A tryptophan sits in a loop of the target, a ricin B lectin domain-containing protein from Streptomyces, with a tyrosine right beside it. The starting design, an 82-residue minibinder with three helices, was placed against this aromatic pair. The structures here were all modeled, so every effect on binding should be read as a prediction rather than a measurement.

Target sequence: MLATTAIADASPTSERSAGWQPQPGQTYQFSSRWSGRCLDVAGTGEFSNIRQWDCLRSSEQRWTFESAGGGYYYVHPVFDAGKCLDVDTRAQSGDYGGNVHLYHCWQGQNQMWRLDDIGDGWFSVIAHHNYKALDVDTRNGNINNANVHNWTYWGGNNQMWRISPA

Starting binder: QISKEHFTEEELRETQRKIKKAFNKIARIMKEDGELTEEGFAVLVETYREAIAEVKDEDAKKRLQETLEEAIREFLEELAAE

Structure prediction before any mutation:
């Protein structure tokens, strides 16, 4: 009862406080704190995989943000506003929230991302449906084509992104 | 990653600190953004509980579970005091 009451009392209207936010119409790159490489999509169609790759300023590494309300955003590749950065939720277990890929936008919470300011110009990128992070898979080392997936936020550098005009 | 087969004491202390810091960061941002609902908080809590439940080192798992539950309790107590 007390815990439930405290949560209800502390959750008034959902208005995101001021701070840095992506601007409509502006194109951005995400660079990983861990590798210095950029968020990159390996193709343009449905289910195209998301990975890290040397920063090239290509259309596959440039993204726009569309407000989804509540401080969340849909993240679109610049070449197709009908596609969204999307968590494939079919295979989840423990820390693993699923792979991250390109998928048509349908307003699912697994396509809604919050940019949490973690200091010194770095952000975590948190999925709405499970509060897990956009995460570079480090198991094979710092290489091009290392996968990007959805993983419990633990505050590692591979979950920290610099988001800058591109 | 917290799925290690065995933790040293140093690794466990570091992981405990990371759990508290990460959980509190997300929960406080949800609160600041007006997104801290009963349902949202339950999802956040379950996300961390599920991650810890898959830790292979049974002693580490128990201690990490205790750390998470303490962080949850402390957050809720602080919230109730506001």
């Amino acid at each position: 009862m007390l815990a439930t009451t405290a949560i209800a009392d502390a959750s008034p209207t959902s208005e995101r406080s001021a701070g840095w936010q992506p601007q409509p119409g502006q194109t951005y790159q995400f660079s990983s704190r861990w590798s210095g490489r950029c968020l990159d999509v390996a193709g343009t169609g449905e289910f195209s995989n998301i990975r890290q790759w040397d920063c090239l300023r290509s259309s596959e590494q440039r993204w726009t943000f569309e407000s989804a309300g509540g401080g969340y955003y849909y993240v679109h590749p610049v070449f197709d506003a009908g596609k969204c950065l999307d968590v494939d939720t079919r295979a989840q277990s423990g820390d693993y929230g699923g792979n991250v890929h390109l998928y048509h936008c349908w307003q699912g919470q697994n396509q809604m991302w919050r940019l949490d300011d973690i200091g010194d110009g770095w952000f975590s990128v948190i999925a709405h449906h499970n509060y897990k992070a956009l995460d570079v898979d480090t198991r094979n080392g710092n290489i091009n084509n290392a996968n990007v997936h959805n993983w419990t936020y633990w505050g590692g550098n591979n979950q920290m992104w610099r988001i800058s005009p591109a | 990653q917290i799925s290690k087969e065995h933790f040293t004491e140093e690794e466990l202390r570091e992981t405990q600190r990371k759990i508290k810091k990460a959980f509190n960061k997300i929960a406080r941002i949800m609160k600041e953004d007006g997104e801290l609902t009963e349902e949202g908080f339950a999802v956040l809590v379950e996300t961390y509980r599920e991650a810890i439940a898959e830790v292979k080192d049974e002693d580490a798992k128990k201690r990490l579970q205790e750390t998470l539950e303490e962080a949850i309790r402390e957050f809720l107590e602080e919230l109730a005091a506001e």

The pair was the target's Tyr153 and Trp154, and the binder's first two helices also reached the target's Tyr131, on a strand. Each candidate changed only the binder and was compared with the baseline, the best design up to that point.

## Candidate 1

Ile2 to Met, Met30 to Glu and Thr37 to Leu came together. The loop residues Ile2 and Thr37 had lain against target Trp154 and grazed target Ile7, respectively, while Met30, in helix 1, rested on target Tyr131. The short version: much worse predicted binding. No reliable pose emerged. Putting a charge against Tyr131 was a plausible cause, though the changes were not separated.

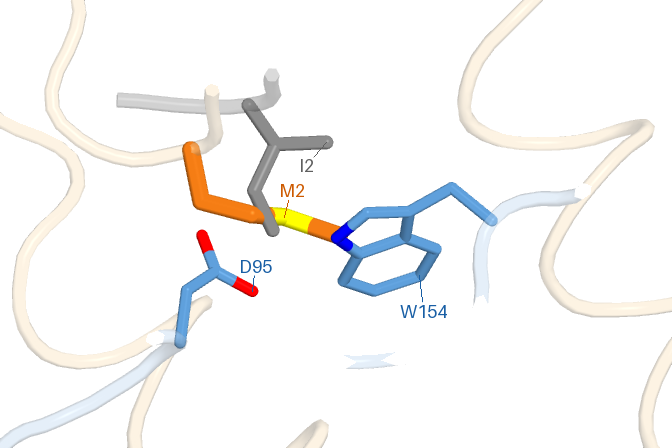
Ile2 to Met near target Asp95 and Trp154, overlaid on the baseline pose, with the old side chain gray, the new one orange and target residues blue. In every panel, a dashed line is a polar contact in that particular model; a bond that most other predictions lack is treated as absent in the text.

## Candidate 2

Glu50 to Asp altered a helix 2 residue that brushed target Gly94. Leu76 to Tyr and Leu79 to Ile altered helix 3, where the leucines met target Ala3, Ala6 and Ile7. The predicted verdict on binding: sharply worsened. The binder could not be placed with confidence, leaving no contacts to explain why.

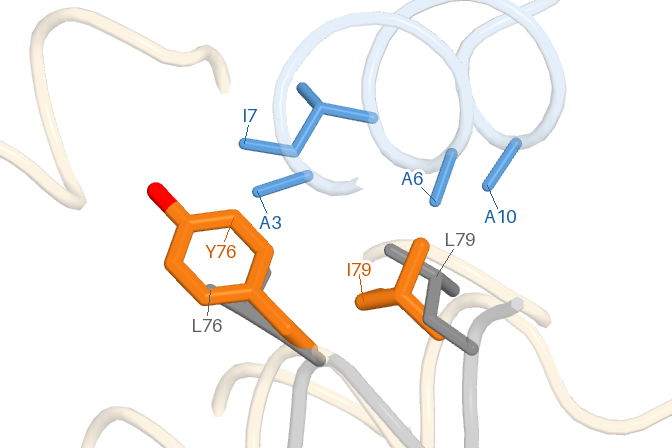
Leu76 to Tyr and Leu79 to Ile on the baseline pose, near target Ala3, Ala6 and Ile7.

## Candidate 3

Leu44 to Ile, Thr47 to Ile and Glu50 to Trp all fell in helix 2. Leu44 had touched target Tyr131, Thr47 had hydrogen-bonded to the target's Asn130 backbone and leaned on Lys132, and Glu50 had skimmed target Gly94. Relative to the baseline, this was predicted to be a far poorer binder. Its pose was unresolved; the added bulk may have crowded the helix against the target.

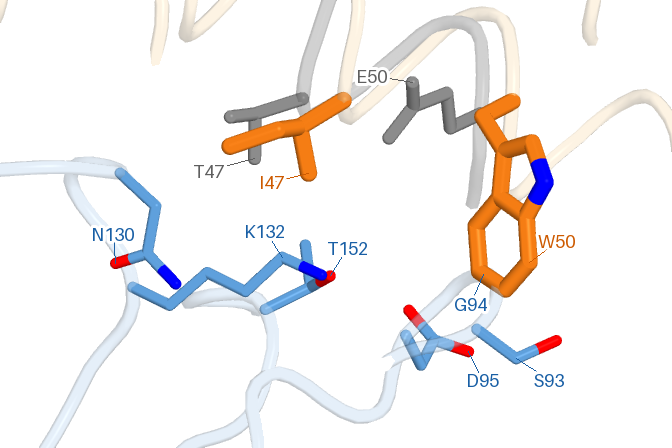
Thr47 to Ile and Glu50 to Trp on the baseline pose, near target Gly94, Asn130 and Lys132.

## Candidate 4

Lys18 to Arg, Glu35 to Ala and Thr47 to Ser were combined. Lys18, in helix 1, had grazed target Trp154, the loop residue Glu35 had met target Gly70 and Tyr72, and Thr47 had contacted target Asn130 and Lys132. The computed outcome was positive for binding, and this became the baseline.

The pose shifted. Ala35 settled on target Tyr131, Arg18 skimmed Trp154 and Gly155, and Ser47 just reached Asp95. The binder's Val43 left the target, but its Ile29 gained Tyr131, and its Lys25 traded a backbone hydrogen bond for a salt bridge to Asp116 and contact with Tyr153. The smaller side chains may have allowed this reseating.

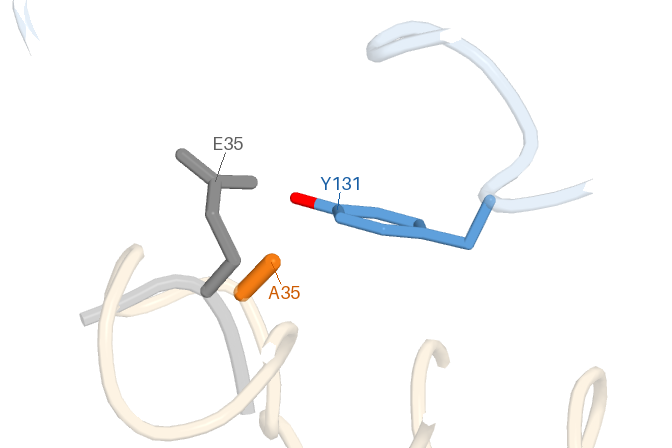
Glu35 to Ala beside target Tyr131, with the old binder laid onto the new pose.

## Candidate 5

Next came Ile2 to Val, Ala22 to Arg and Tyr48 to Val. Ile2 had touched target Trp154, and Ala22, in helix 1, both Tyr153 and Trp154. Tyr48, in helix 2, had lain against target Thr152 and Trp154 and hydrogen-bonded to the Tyr153 backbone. In short, binding was expected to be worse. Arg22 kept the aromatic pair and added Thr152, but neither valine held a steady contact. Valine lacks tyrosine's reach and hydroxyl, which probably contributed.

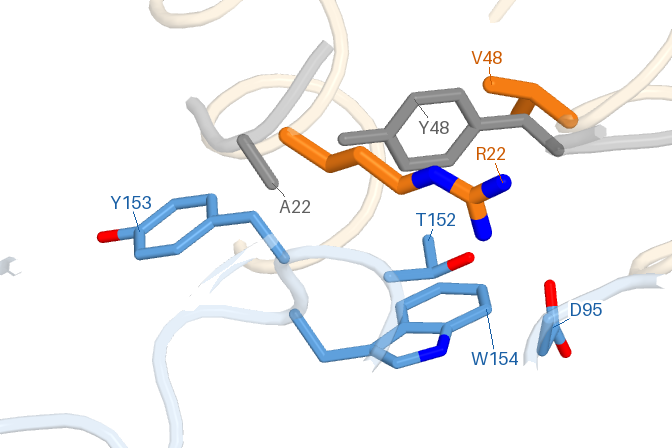
Ala22 to Arg and Tyr48 to Val near target Thr152, Tyr153 and Trp154.

## Candidate 6

This candidate carried Gln1 to Glu, Ala22 to Gln and Ile26 to Met. Gln1 had brushed target Trp154 and Asn158, Ala22 sat on the aromatic pair, and Ile26, one turn along, on target Tyr153. The modeled verdict: binding greatly worsened. Glu1 lost contact, while Gln22 hydrogen-bonded to Tyr153 and Met26 reached target Ile126. The binder's Lys25, however, lost both Asp116 and Tyr153, suggesting that the longer side chains had disturbed the seating of helix 1.

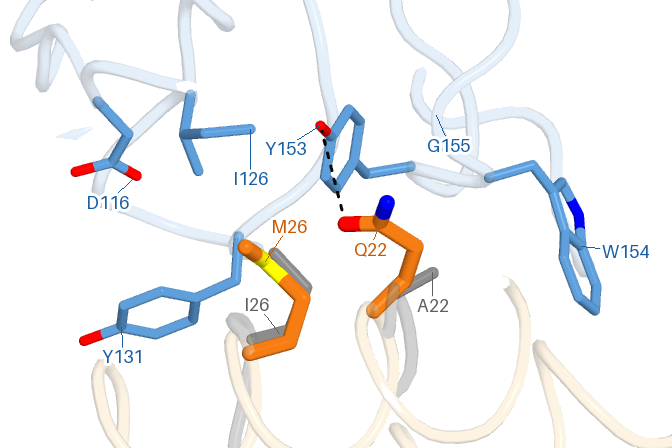
Ala22 to Gln and Ile26 to Met near target Ile126, Tyr153 and Trp154.

## Candidate 7

Arg18 to Trp, Ala22 to Leu and Tyr48 to Glu changed three residues that had contacted the target's loop from Thr152 to Gly155. Against the baseline, they made a much poorer binder in the prediction. No dependable pose was found. Extra bulk on helix 1 and the loss of the Tyr48 ring were both possible causes.

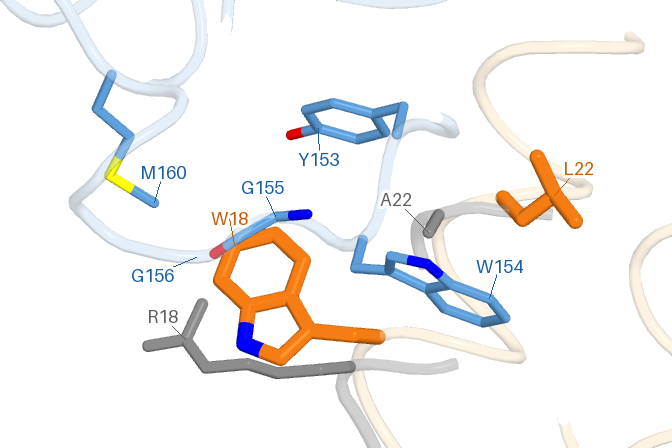
Arg18 to Trp and Ala22 to Leu on the baseline pose, near target Tyr153, Trp154 and Gly155.

## Candidate 8

Gln1 to Glu was paired with Lys25 to Glu and Glu32 to Tyr, both in helix 1. Gln1 had only grazed the target, whereas Lys25 and Glu32 had formed salt bridges with target Asp116 and Arg114, respectively. The computed result was negative for binding.

Both bridges disappeared and the pose moved. Glu1 had no steady partner, Glu25 hydrogen-bonded to target Tyr153, and Tyr32 met target Ser17. The binder's Asp33 lost its hydrogen bond to Tyr72 and approached the like-charged Asp116, so poorer charge matching seemed a reasonable explanation.

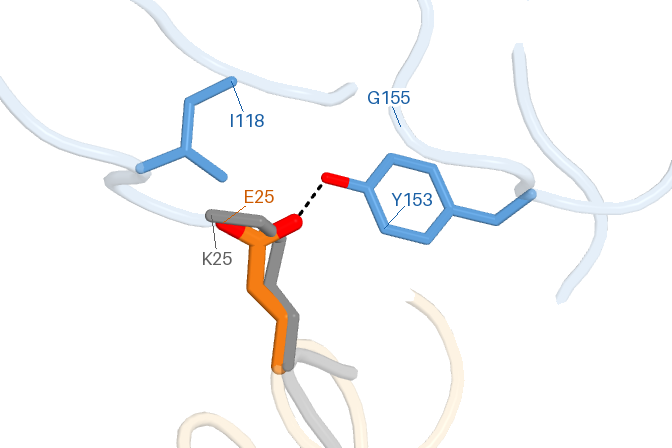
Lys25 to Glu near target Ile118 and Tyr153, with the old binder laid onto the new pose.

## Candidate 9

Met30 to Arg, made alone, replaced a side chain resting on target Tyr131. Put briefly, binding was predicted to be far worse. The model gave no trustworthy placement. Together with the earlier glutamate, this suggested that the position needed a nonpolar side chain and tolerated neither charge.

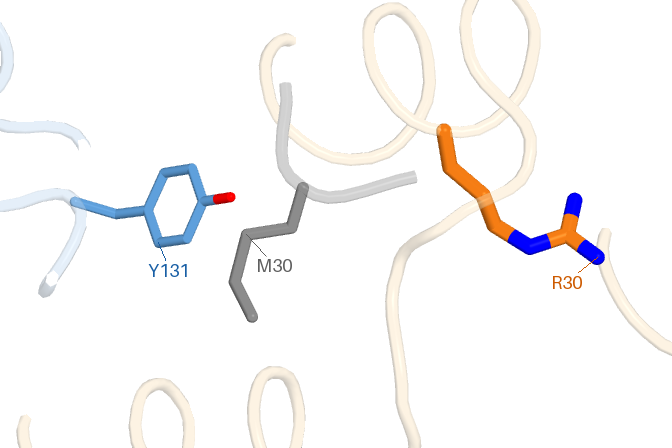
Met30 to Arg on the baseline pose, beside target Tyr131.

## Candidate 10

Arg18 to Ile changed a residue in glancing contact with target Trp154 and Gly155. The predicted verdict on binding: essentially steady, and Arg18 was kept. Ile18 still brushed Trp154, so the charge apparently mattered little at this edge of the site.

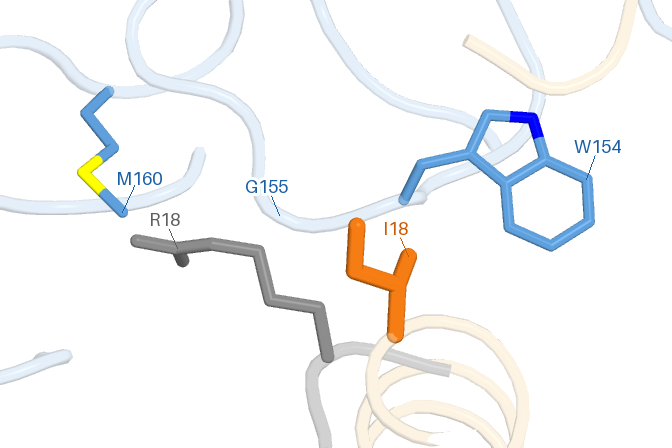
Arg18 to Ile near target Trp154, Gly155 and Met160.

## Candidate 11

Ala22 to Leu, Ala35 to Gln and Tyr48 to Phe were tried together. The alanines had sat on the target's aromatic pair and Tyr131, respectively, and Tyr48 had bonded to the target's Tyr153 backbone. Relative to the baseline, the expected result was a far weaker binder. The pose was uncertain. Enlarging either alanine, or removing the tyrosine hydroxyl, could have been responsible.

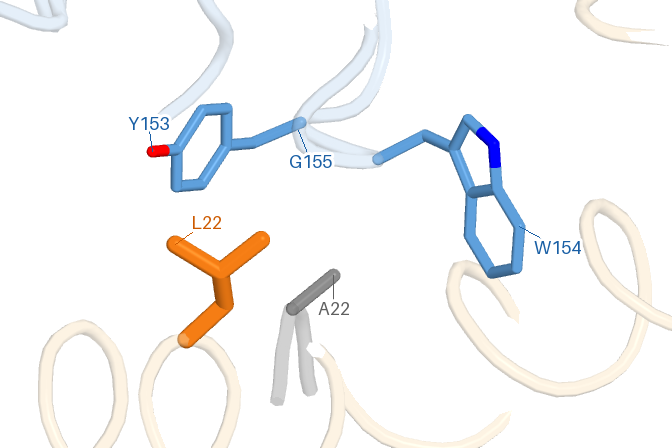
Ala22 to Leu near target Tyr153, Trp154 and Gly155.

## Candidate 12

Lys25 to Met replaced the residue that bridged to target Asp116 and touched Tyr153. It came with Glu69 to Ala and Glu78 to Lys, at helix 3 positions without steady target contacts. The computed outcome favored binding, and all three were carried forward.

Met25 lay on target Ile126 and Tyr153, and the binder's Ile26 also gained Ile126, although its Glu50 neared the like-charged Asp95. Nonpolar packing may have repaid the lost salt bridge. Ala69 and Lys78 stayed off the target, but could have helped through helix stability or overall charge.

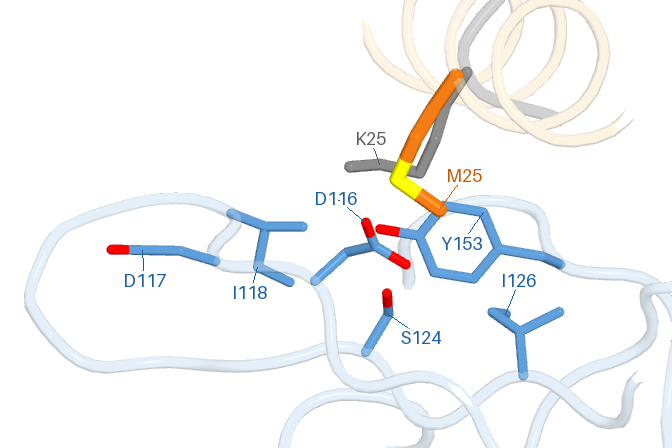
Lys25 to Met near target Asp116, Ile126 and Tyr153.

## Candidate 13

Ala22 to Leu now came alone, at the position facing target Tyr153 and Trp154. The short version: it was predicted to bind much more weakly. Leu22 still touched both rings, but the binder's Met25 and Ile26 lost target Ile126. Leucine probably acted as a wedge where a methyl group had let the helix lie close.

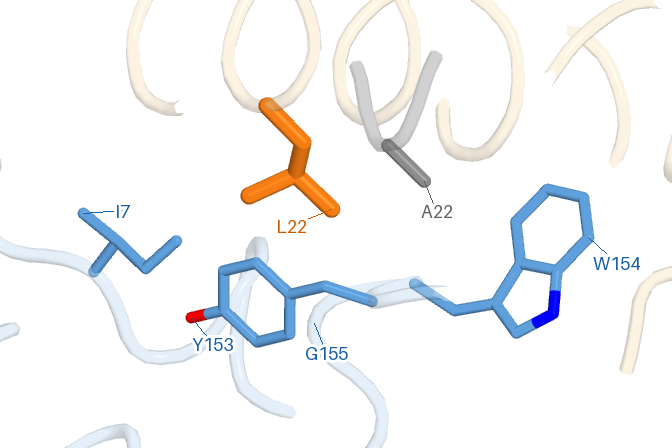
Ala22 to Leu against target Tyr153 and Trp154.

## Candidate 14

Asp33 to Ser, Ala35 to Ile and Tyr48 to Trp were combined. Asp33, in helix 1, had hydrogen-bonded to target Tyr72 and Tyr131, Ala35 had touched Tyr131, and Tyr48 had contacted target Thr152 and Tyr153. The modeled verdict: binding severely worsened. No convincing pose remained, and lost hydrogen bonds could not be distinguished from added bulk as the cause.

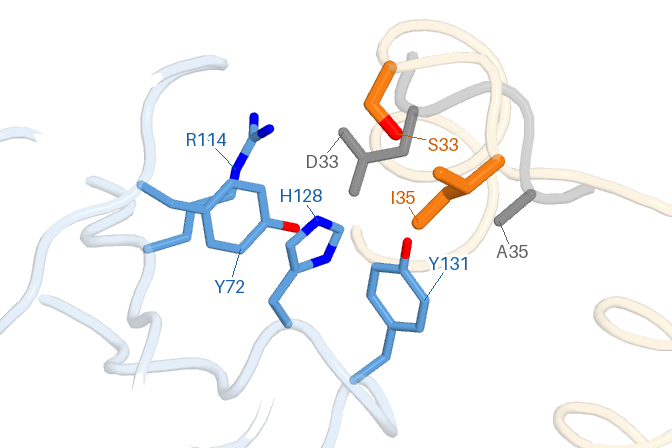
Asp33 to Ser and Ala35 to Ile on the baseline pose, near target Tyr72 and Tyr131.

## Candidate 15

Asp33 to Tyr changed only the residue bonded to target Tyr72 and Tyr131. Compared with the baseline, it made a far poorer predicted binder. The complex could not be modeled confidently. A compact carboxylate can accept hydrogen bonds from two tyrosines at once, something neither this ring nor the earlier serine was likely to match.

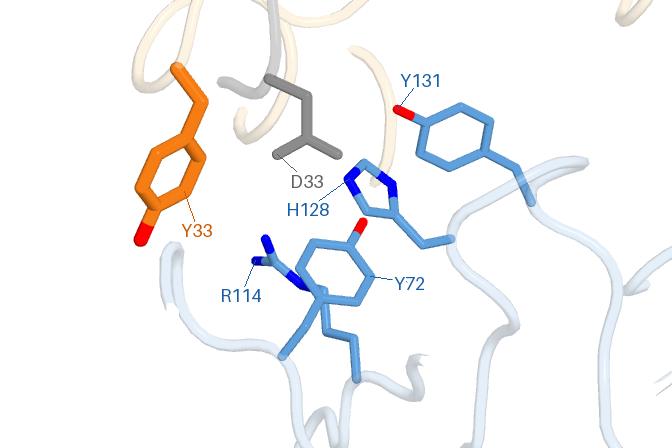
Asp33 to Tyr on the baseline pose, near target Tyr72, Arg114 and Tyr131.

## Candidate 16

Ala35 to Glu restored the starting residue where alanine had rested on target Tyr131. The computed effect on binding was negative. Glu35 still touched Tyr131, and the binder's Tyr48 even gained Trp154, so the contacts did not explain the drop. A small, uncharged group may simply have suited the ring better, which would make Ala35 a contributor to candidate 4's gain.

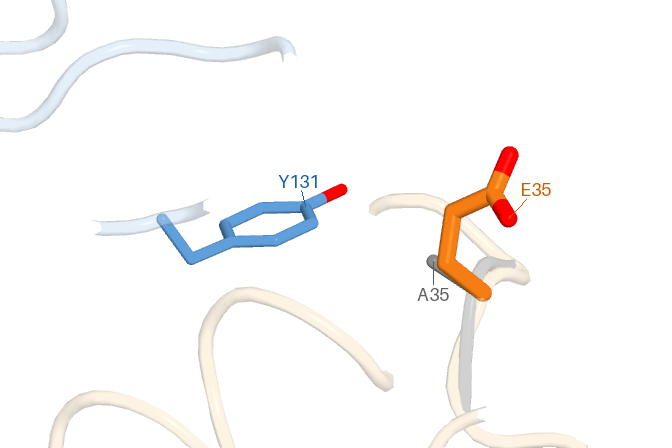
Ala35 to Glu beside target Tyr131.

## Candidate 17

Lys31 to Leu altered a helix 1 residue with no steady target contact. In short, binding was expected to be better, and this became the baseline. Leu31 also stayed clear of the target, but the binder's Thr15, Arg18 and Glu50 gained packing on target Trp154, Gly155 and Asp95, respectively. The effect was presumably indirect, perhaps a steadier helix.

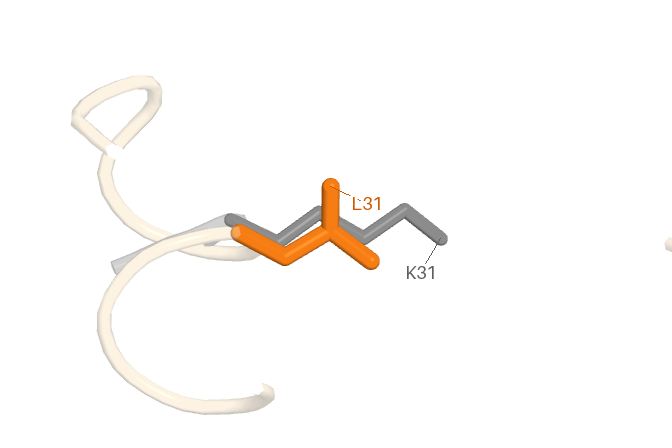
Lys31 to Leu, with no target residue close enough to be drawn.

## What the target wants

Candidate 17 was the best design overall, predicted to bind far better than the start and with a confidently modeled interface. It carried Arg18, Met25, Leu31, Ala35, Ser47, Ala69 and Lys78.

Final binder: QISKEHFTEEELRETQRRIKKAFNMIARIMLEDGALTEEGFAVLVESYREAIAEVKDEDAKKRLQETLAEAIREFLEKLAAE

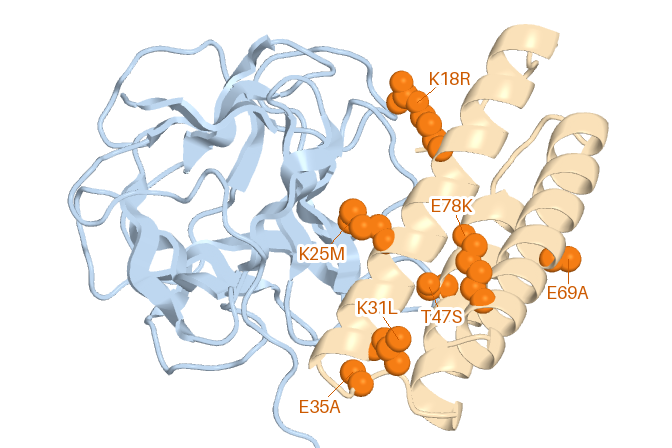
The final complex, with the target pale blue, the binder pale orange and side chains that differ from the start as orange spheres.

The predictions favored a closely seated helix 1 spanning two aromatic patches. At target Tyr153 and Trp154, they favored a small Ala22 surrounded by the binder's nonpolar Ile2, Ile19, Met25 and Ile26. Tyr48 added a hydrogen bond to the Tyr153 backbone; every candidate replacing it fared worse, though it was never changed alone. At target Tyr131, they favored nonpolar Ile29 and Met30, a small Ala35, and Asp33 bonding to both that tyrosine and Tyr72. Nearby, the binder's Glu32 paired with target Arg114, while its position 18 accepted arginine or isoleucine about equally.

The changes to avoid, by these predictions, were a larger side chain at binder position 22, a charge at 30, loss of the carboxylate at 33 and glutamate at 35.